# Side-chain edits in a minibinder against D-aminoacyl-tRNA deacylase

A loop arginine placed a positive charge beside three phenylalanines at the chosen site on the target, D-aminoacyl-tRNA deacylase from *Halorhodospira halophila*. A 93-residue minibinder was edited against this surface.

Target sequence: MITVIQRTGSARVRVGGEVVGEIERGLVALVCAVHGDGSAQAQRLAERVLGYRVFPDAEGRMNGSALDLGCGVLAVPQFTLAADTRKGMRPSFGPAADPQTGQALFETFLEALRERATGPVASGVFGADMQVELVNDGPVTFWLEAPPRPAGPV

Starting binder: GLSFEEVKRELRKALAEAERTINILRNSEDGLLVYHRDLLKDVVREGKEELAKGDDASYEDLMTLLEDARFLIEMAKIGRAVDEEERRRRGRR

Predicted structure:
């Protein structure tokens, strides 16, 4: 599974003009499943998002995590992160998990966040036309992965 | 795996379903469904062009087009269900 995390002072997701998820200070996590992902990857990615040190301490060092500070996490389904963009101007989705698997793993990721989080967990809606509102604070942006286990030797 | 002839047959089926999906979505105002529709239009065009090559078609390109068509059709189905539910929720308030 892949995520792009962005540090924010507040954030929200709108669908049809209505807020469907919001946080104050925390992280926006744009999340997708790739081919070969399972529940282990969703759980590991949730641990990485909550534990990644992206908040400054009193001395300005990036030593704080969302878990440490009780910051919010706003998870947003973003299947286009899995696109192969290397050829032409149209994305290919061969690397993406199939949509039903991607939807199920997004829900597993949310559950894993809620089980571990010390702060609020909110989300967008898989398959909805969403507007994601944030001001990236820093900016601070990281690409995090929990890749599927490689196939063993045959 | 699918044979070369099986991939072509499956791609023709997927492109026919993609064309039906494009038609269903022709008047959609949902930004994500419009995005899927427009990508499906490109996949249909490219798929027909690759199939028209006959025996000179690339197996890898046919497989990529088949996978893209199937993915986008299923995303459109999910997105339609979500759009209908969100419209119902707003209409109930």
């Amino acid at each position: 599974m892949i995520t792009v995390i962005q540090r924010t002072g507040s954030a929200r997701v709108r669908v049809g003009g209505e807020v469907v998820g919001e946080i104050e200070r925390g992280l926006v996590a744009l999340v997708c499943a790739v081919h070969g992902d399972g529940s282990a990857q969703a759980q590991r990615l949730a641990e990485r998002v909550l534990g990644y040190r992206v908040f400054p301490d009193a001395e300005g060092r990036m030593n704080g995590s969302a878990l440490d500070l009780g910051c919010g996490v706003l998870a947003v389904p973003q299947f286009t992160l899995a696109a192969d963009t290397r050829k032409g101007m149209r994305p290919s989705f061969g690397p993406a998990a199939d949509p039903q698997t991607g939807q199920a793993l997004f829900e597993t990721f949310l559950e894993a966040l809620r089980e571990r989080a010390t702060g609020p967990v909110a989300s967008g809606v898989f398959g909805a036309d969403m507007q994601v509102e944030l001001v990236n604070d820093g900016p601070v942006t990281f690409w995090l992965e929990a890749p599927p286990r490689p196939a063993g030797p045959v | 795996g699918l044979s070369f002839e099986e991939v072509k047959r499956e791609l023709r089926k997927a492109l026919a379903e993609a064309e039906r999906t494009i038609n269903i979505l022709r008047n959609s105002e949902d930004g994500l469904l419009v995005y899927h529709r427009d990508l499906l239009k490109d996949v249909v065009r490219e798929g027909k062009e690759e199939l028209a090559k006959g025996d000179d078609a690339s197996y890898e390109d046919l497989m990529t087009l088949l996978e893209d068509a199937r993915f986008l059709i299923e995303m459109a189905k999910i997105g339609r269900a979500v759009d209908e539910e969100e419209r119902r929720r707003r209409g109930r308030r």

All structures were predictions, and effects on binding were computed from their interfaces rather than measured.

The binder initially met the target mainly through its second and third helices. Its Glu46 and Asp68 formed salt bridges with target Arg90, while nonpolar side chains lay against target Phe79, Phe93, Pro99 and Phe126. Each candidate was made from and compared with the template, the best design up to that point. Edited residues always belong to the binder.

## 1. Ile78 to Trp

Ile78, in the third helix, rested against target Pro99 and Phe126. Replacing it with Trp reduced predicted binding. The indole kept both contacts and reached target Gln100 and Gln103, but binder Glu74 lost its hydrogen bond to Gln100. The larger ring may have crowded its neighbours.

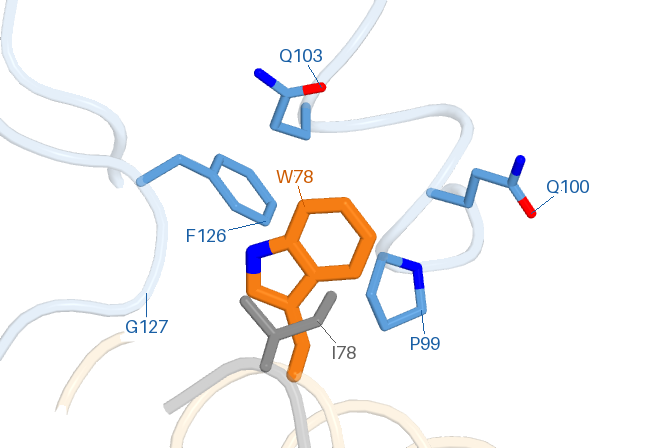
Ile78 to Trp, with the old side chain in gray, the new in orange, and target Pro99, Gln100, Gln103 and Phe126 in blue. These views use one predicted model apiece and draw its polar contacts as dashes; some don't hold up in repeat predictions, and the text doesn't count them.

## 2. Leu32 to Pro and Glu46 to Asp

In the second helix, Leu32 touched target Gly127 and Asp129, and Glu46 paired with target Arg90. The candidate was inferior by the score. Asp46 kept the salt bridge, while Pro32 met target Val15, Ala128 and Asp129, and the backbone hydrogen bonds to Asp129 were rearranged. Binder His36 also lost target Phe79. Proline may have reshaped the start of the helix, although its effect was not tested alone.

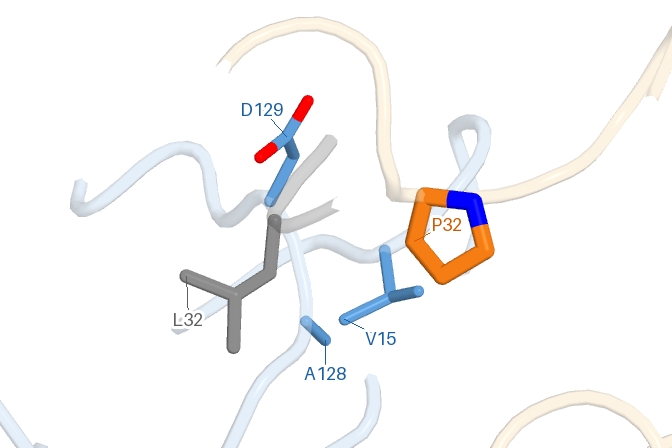
Leu32 to Pro near target Val15, Ala128 and Asp129, with the old binder superimposed on the new pose.

## 3. Leu65 to Glu and Glu67 to Gln

Both residues lay in the third helix, Leu65 grazing target Arg90 and Glu67 grazing target Gly94. Predicted binding improved, and this candidate became the template. Glu65 formed a salt bridge with Arg90, which no longer rested against binder Leu39 and Val43, while Gln67 remained marginal. The added charge pair was a plausible cause, but the two edits were not separated.

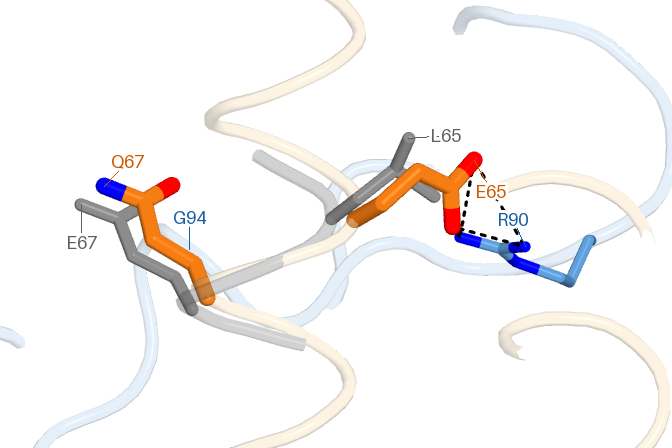
Leu65 to Glu and Glu67 to Gln, with target Arg90 and Gly94.

## 4. Ile73 to Val

Ile73, in the third helix, had no consistent target contact. Shortening it to Val left predicted binding essentially unchanged, and the template was kept. Val73 also stayed clear of the target, so the missing methyl group probably mattered little to the interface.

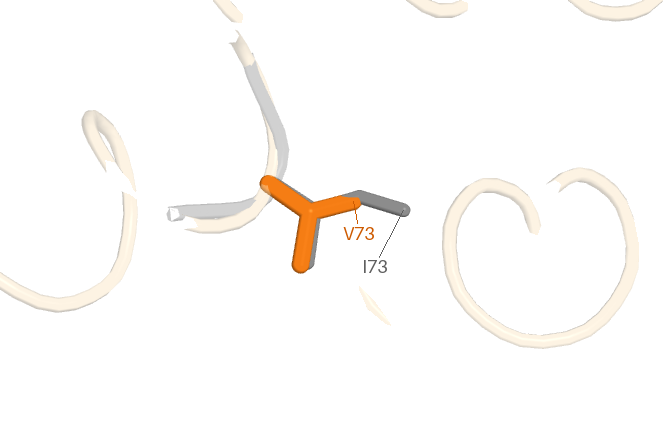
Ile73 to Val, with no target residue near enough to draw.

## 5. Tyr35 to Val

Tyr35, in the second helix, brushed target Pro91. With Val in its place, the candidate was about level by the score and was not adopted. The light contact disappeared, suggesting that the ring had contributed little.

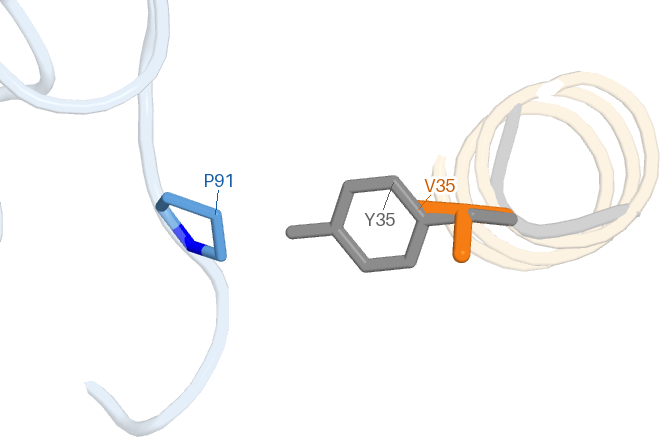
Tyr35 to Val beside target Pro91.

## 6. Asp42 to Glu and Val82 to Met

Asp42, in the second helix, only just reached target Arg90, while Val82, in the third, sat against target Gly127 and Ala128. Together the edits reduced predicted binding. Glu42 stayed peripheral, Met82 merely skimmed target Val125, Phe126 and Ala128, and binder Leu32 lost Ala128. Compact valine may have fitted this loop better than flexible methionine, though a contribution from Glu42 could not be excluded.

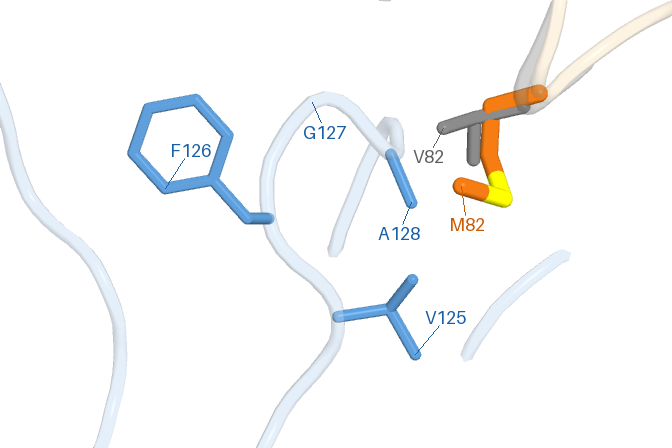
Val82 to Met, with target Val125, Phe126, Gly127 and Ala128.

## 7. Ile78 to Phe

Ile78, which contacted target Pro99 and Phe126, was next replaced with Phe. The result was inferior by the score. Phe78 met target Gln103, Phe126 and Gly127 but gave up Pro99, and binder Leu32 lost target Ala128. Along with the Trp candidate, this suggested that aromatic rings fitted this position poorly.

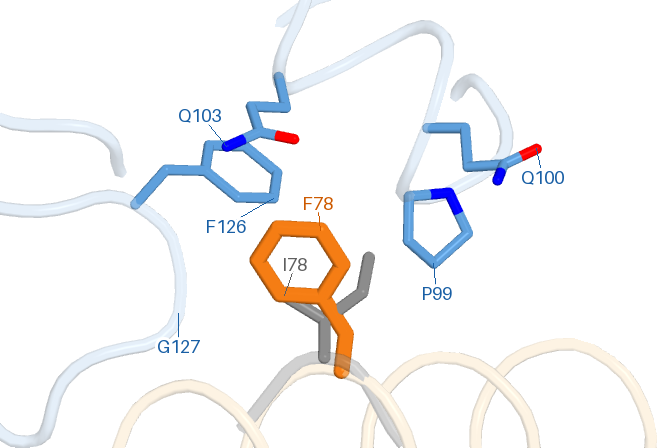
Ile78 to Phe among target Pro99, Gln100, Gln103, Phe126 and Gly127.

## 8. Glu60 to Gln

Glu60, early in the third helix, made no lasting contact with the target. Predicted binding was effectively unchanged with the neutral amide, and the edit was not retained. Gln60 found no partner either, so the charge was probably too remote to matter.

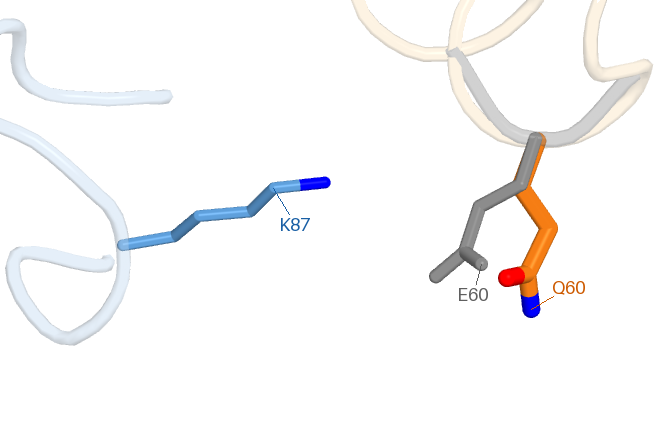
Glu60 to Gln, with target Lys87.

## 9. Leu72 to Tyr

Leu72, in the third helix, lay against target Phe93. Tyr at this position reduced predicted binding. It still touched Phe93 but gained no partner, and binder Leu32 lost target Ala128. The bulkier, more polar side chain may have disturbed how the helices sat on the target.

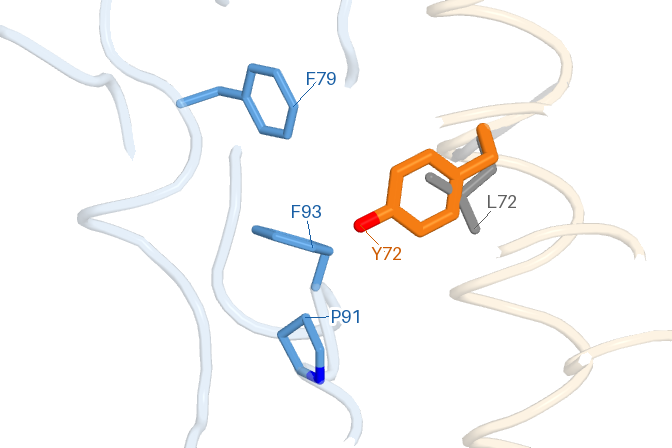
Leu72 to Tyr near target Phe79, Pro91 and Phe93.

## 10. His36 to Val

His36, in the second helix, contacted target Phe79. The Val candidate was superior by the score and became the template, retaining Glu65 and Gln67. Val36 itself had no consistent target contact, but binder Leu32 gained Phe79 and left target Asp129. The smaller residue may have helped indirectly, by letting the leucine exchange a charged neighbour for a nonpolar ring.

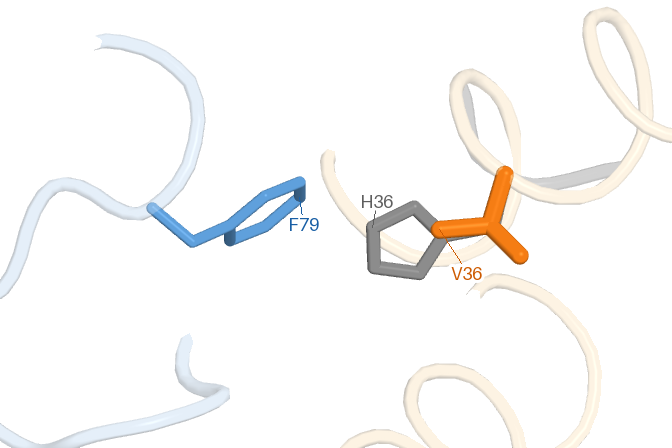
His36 to Val beside target Phe79.

## 11. Glu46 to Asp and Glu74 to Gln

Glu46 formed a salt bridge with target Arg90, and Glu74, in the third helix, leaned on target Pro99. Predicted binding was about unchanged, so the template stood. Both interactions survived, consistent with a shorter acid still reaching the arginine and with the proline contact needing no charge.

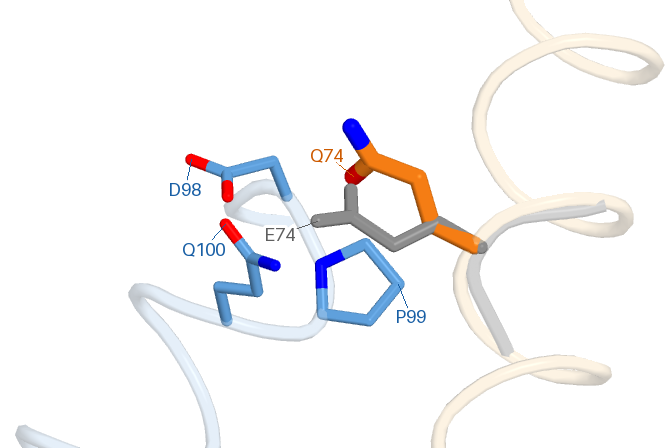
Glu74 to Gln, with target Asp98, Pro99 and Gln100.

## 12. Phe71 to Ala and Ile78 to Met

Phe71, in the third helix, sat among target Phe79, Phe93, Ala96 and Pro99, while Ile78 now touched target Pro99, Gln100 and Phe126. Predicted binding was greatly reduced. Ala71 scarcely reached Phe93, Met78 kept only Pro99 and Phe126, and binder Met75 lost Phe126. Binder Asp30 and Leu32 gained contact with target Asp129. Removing the ring probably left a hydrophobic gap, although Met78 may have shared responsibility.

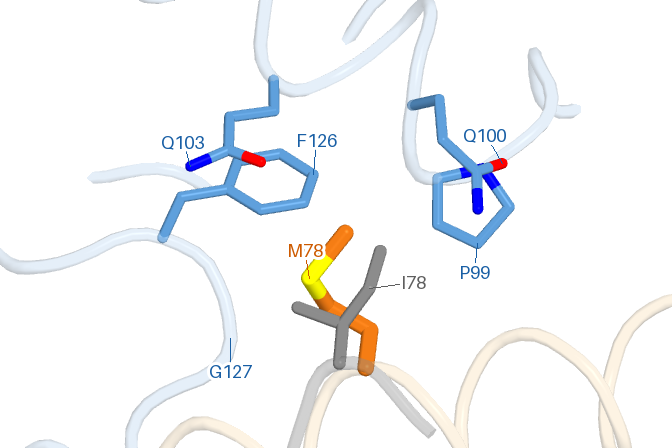
Ile78 to Met near target Pro99, Gln100 and Phe126.

## 13. Glu46 to His and Leu72 to Ala

In the template, Glu46 paired with target Arg90 and Leu72 touched target Phe93. The double edit proved inferior by the score. His46 made a hydrogen bond to Arg90 in place of the salt bridge, Ala72 fell short of the target, and binder Leu39 lost target Pro91. Loss of the charge pair, the nonpolar contacts or both could have explained the result.

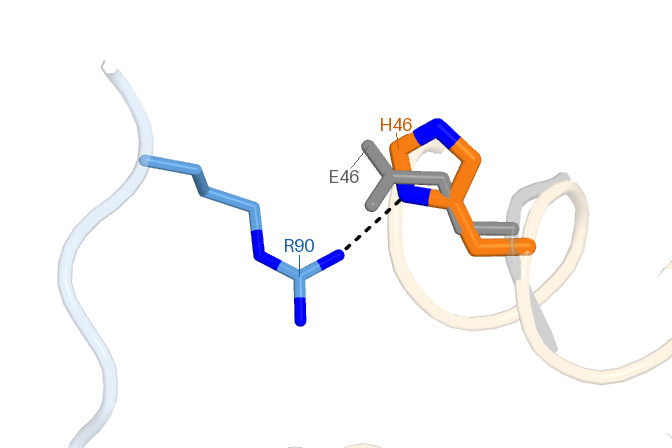
Glu46 to His beside target Arg90.

## 14. Asp61 to Ala and Phe71 to Gln

Asp61, in the third helix, had no regular target partner, whereas Phe71 engaged target Phe79, Phe93, Ala96 and Pro99. This candidate was far inferior by the score. Ala61 remained out of contact. Gln71 hydrogen-bonded to the backbone of Phe93 and Ala96 but packed only against Phe93. The polar bonds apparently could not replace the ring's broad contact, though the edits were not tested separately.

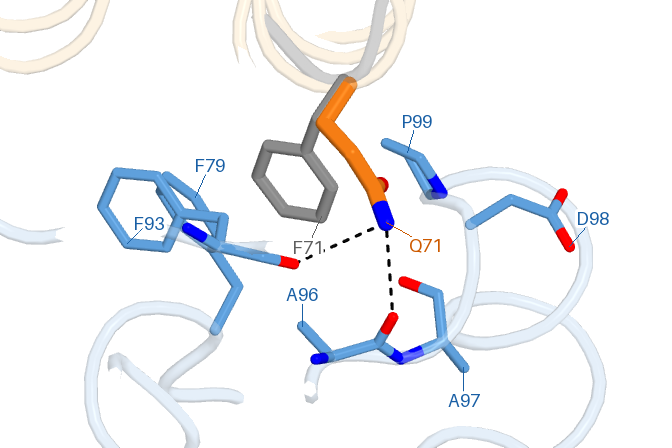
Phe71 to Gln among target Phe79, Phe93, Ala96 and Pro99.

## 15. Glu46 to Asp

Glu46, a salt-bridge partner of target Arg90, was now shortened with no accompanying edit. Predicted binding remained practically unchanged, and the template kept Glu. Asp46 preserved the bridge, suggesting that either acid had enough reach for the flexible arginine.

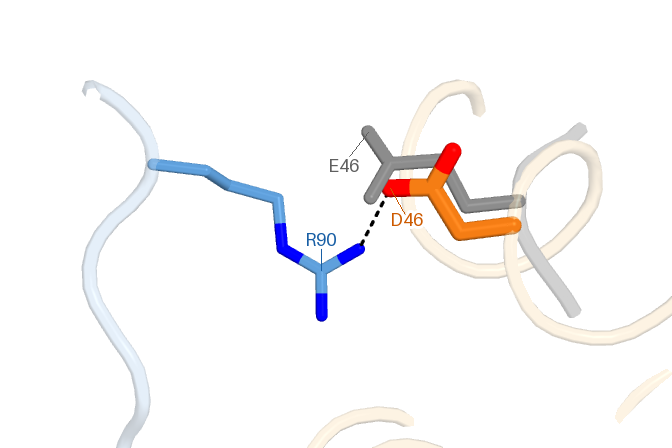
Glu46 to Asp beside target Arg90.

## 16. Thr64 to Tyr and Phe71 to Ile

Thr64, in the third helix, lightly touched target Arg90 and Ser92, and Phe71 contacted target Phe79, Phe93, Ala96 and Pro99. The pair of edits sharply reduced predicted binding. Tyr64 only brushed target Lys87 and Ser92. Ile71 retained Phe93 and Pro99, but both it and binder Leu32 lost Phe79. A branched aliphatic group probably covered this patch less well than a ring, although Tyr64 may also have contributed.

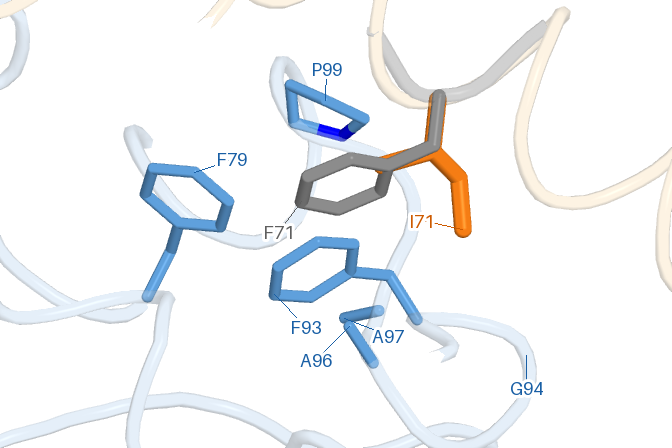
Phe71 to Ile, with target Phe79, Phe93, Ala96 and Pro99.

## 17. Asp42 to Thr and Phe71 to Leu

Asp42 lay at the fringe of target Arg90, while Phe71 occupied the patch around target Phe79 and Phe93. By the score, the candidate was markedly inferior. Thr42 settled against Arg90, and Leu71 kept target Phe79, Phe93 and Pro99 but lost Ala96. Elsewhere, binder Leu32 left Phe79, binder Ile78 left target Gln100, and binder Asp68 lost its hydrogen bond to target Ser92. Even leucine seemed a poor match for the ring's shape, though the effect of Thr42 was unresolved.

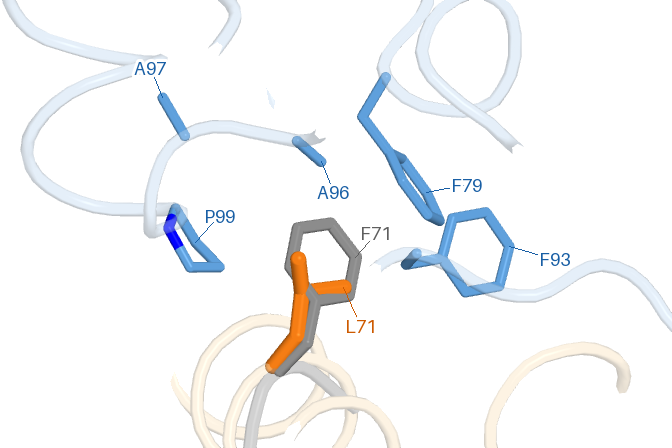
Phe71 to Leu near target Phe79, Phe93, Ala96 and Pro99.

## 18. Gly47 to Ala and Ser58 to Asp

Neither Gly47, in the second helix, nor Ser58, in a loop, held a contact with the target. Predicted binding was largely unchanged, and the template was kept. Both replacements also stayed off the interface, which probably explained the neutral result.

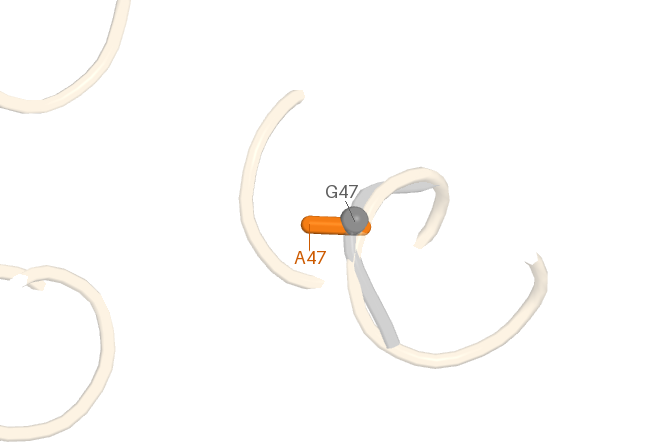
Gly47 to Ala, with no target residue within drawing range.

## The final design and what the predictions favored

The best design was candidate 10, which carried Leu65 to Glu, Glu67 to Gln and His36 to Val. It was far superior to the starting binder by the score, and its interface was predicted with confidence.

Final binder: GLSFEEVKRELRKALAEAERTINILRNSEDGLLVYVRDLLKDVVREGKEELAKGDDASYEDLMTELQDARFLIEMAKIGRAVDEEERRRRGRR

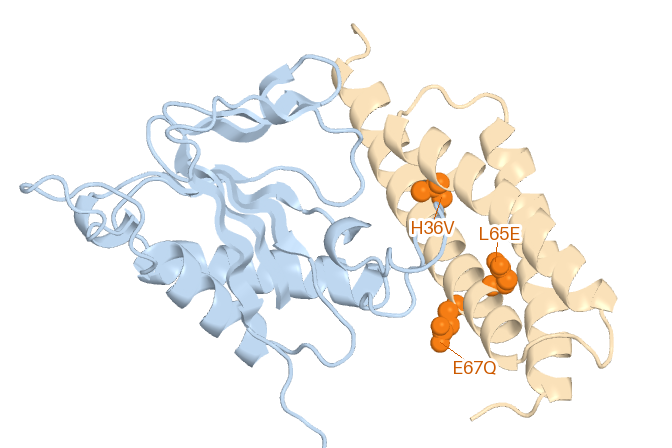
The final complex, with the target in pale blue, the binder in pale orange and the side chains that differ from the start as orange spheres.

The predictions favored a closely fitted nonpolar core centred on binder Phe71, against target Phe79, Phe93, Ala96 and Pro99. Every candidate lacking this ring was far inferior by the score, although each carried a second edit. Around it, the best design used aliphatic side chains at binder Leu32, Leu39, Leu72, Met75, Ile78 and Val82. A small Val at binder position 36 was preferred to His, possibly because it left room for Leu32.

At target Arg90, the predictions favored acids. Binder Glu46, Glu65 and Asp68 all formed salt bridges with it, and Asp served about as well at position 46. Asp68 also hydrogen-bonded to target Ser92 and the backbone of Phe93, though it was never edited.

The models argued against replacing binder Phe71 or introducing aromatic bulk at positions 72 and 78. Pro32, Met82, His46 and Ala72 in the binder were also suspect, but appeared only in paired edits. Edits confined to positions away from the interface offered no predicted gain.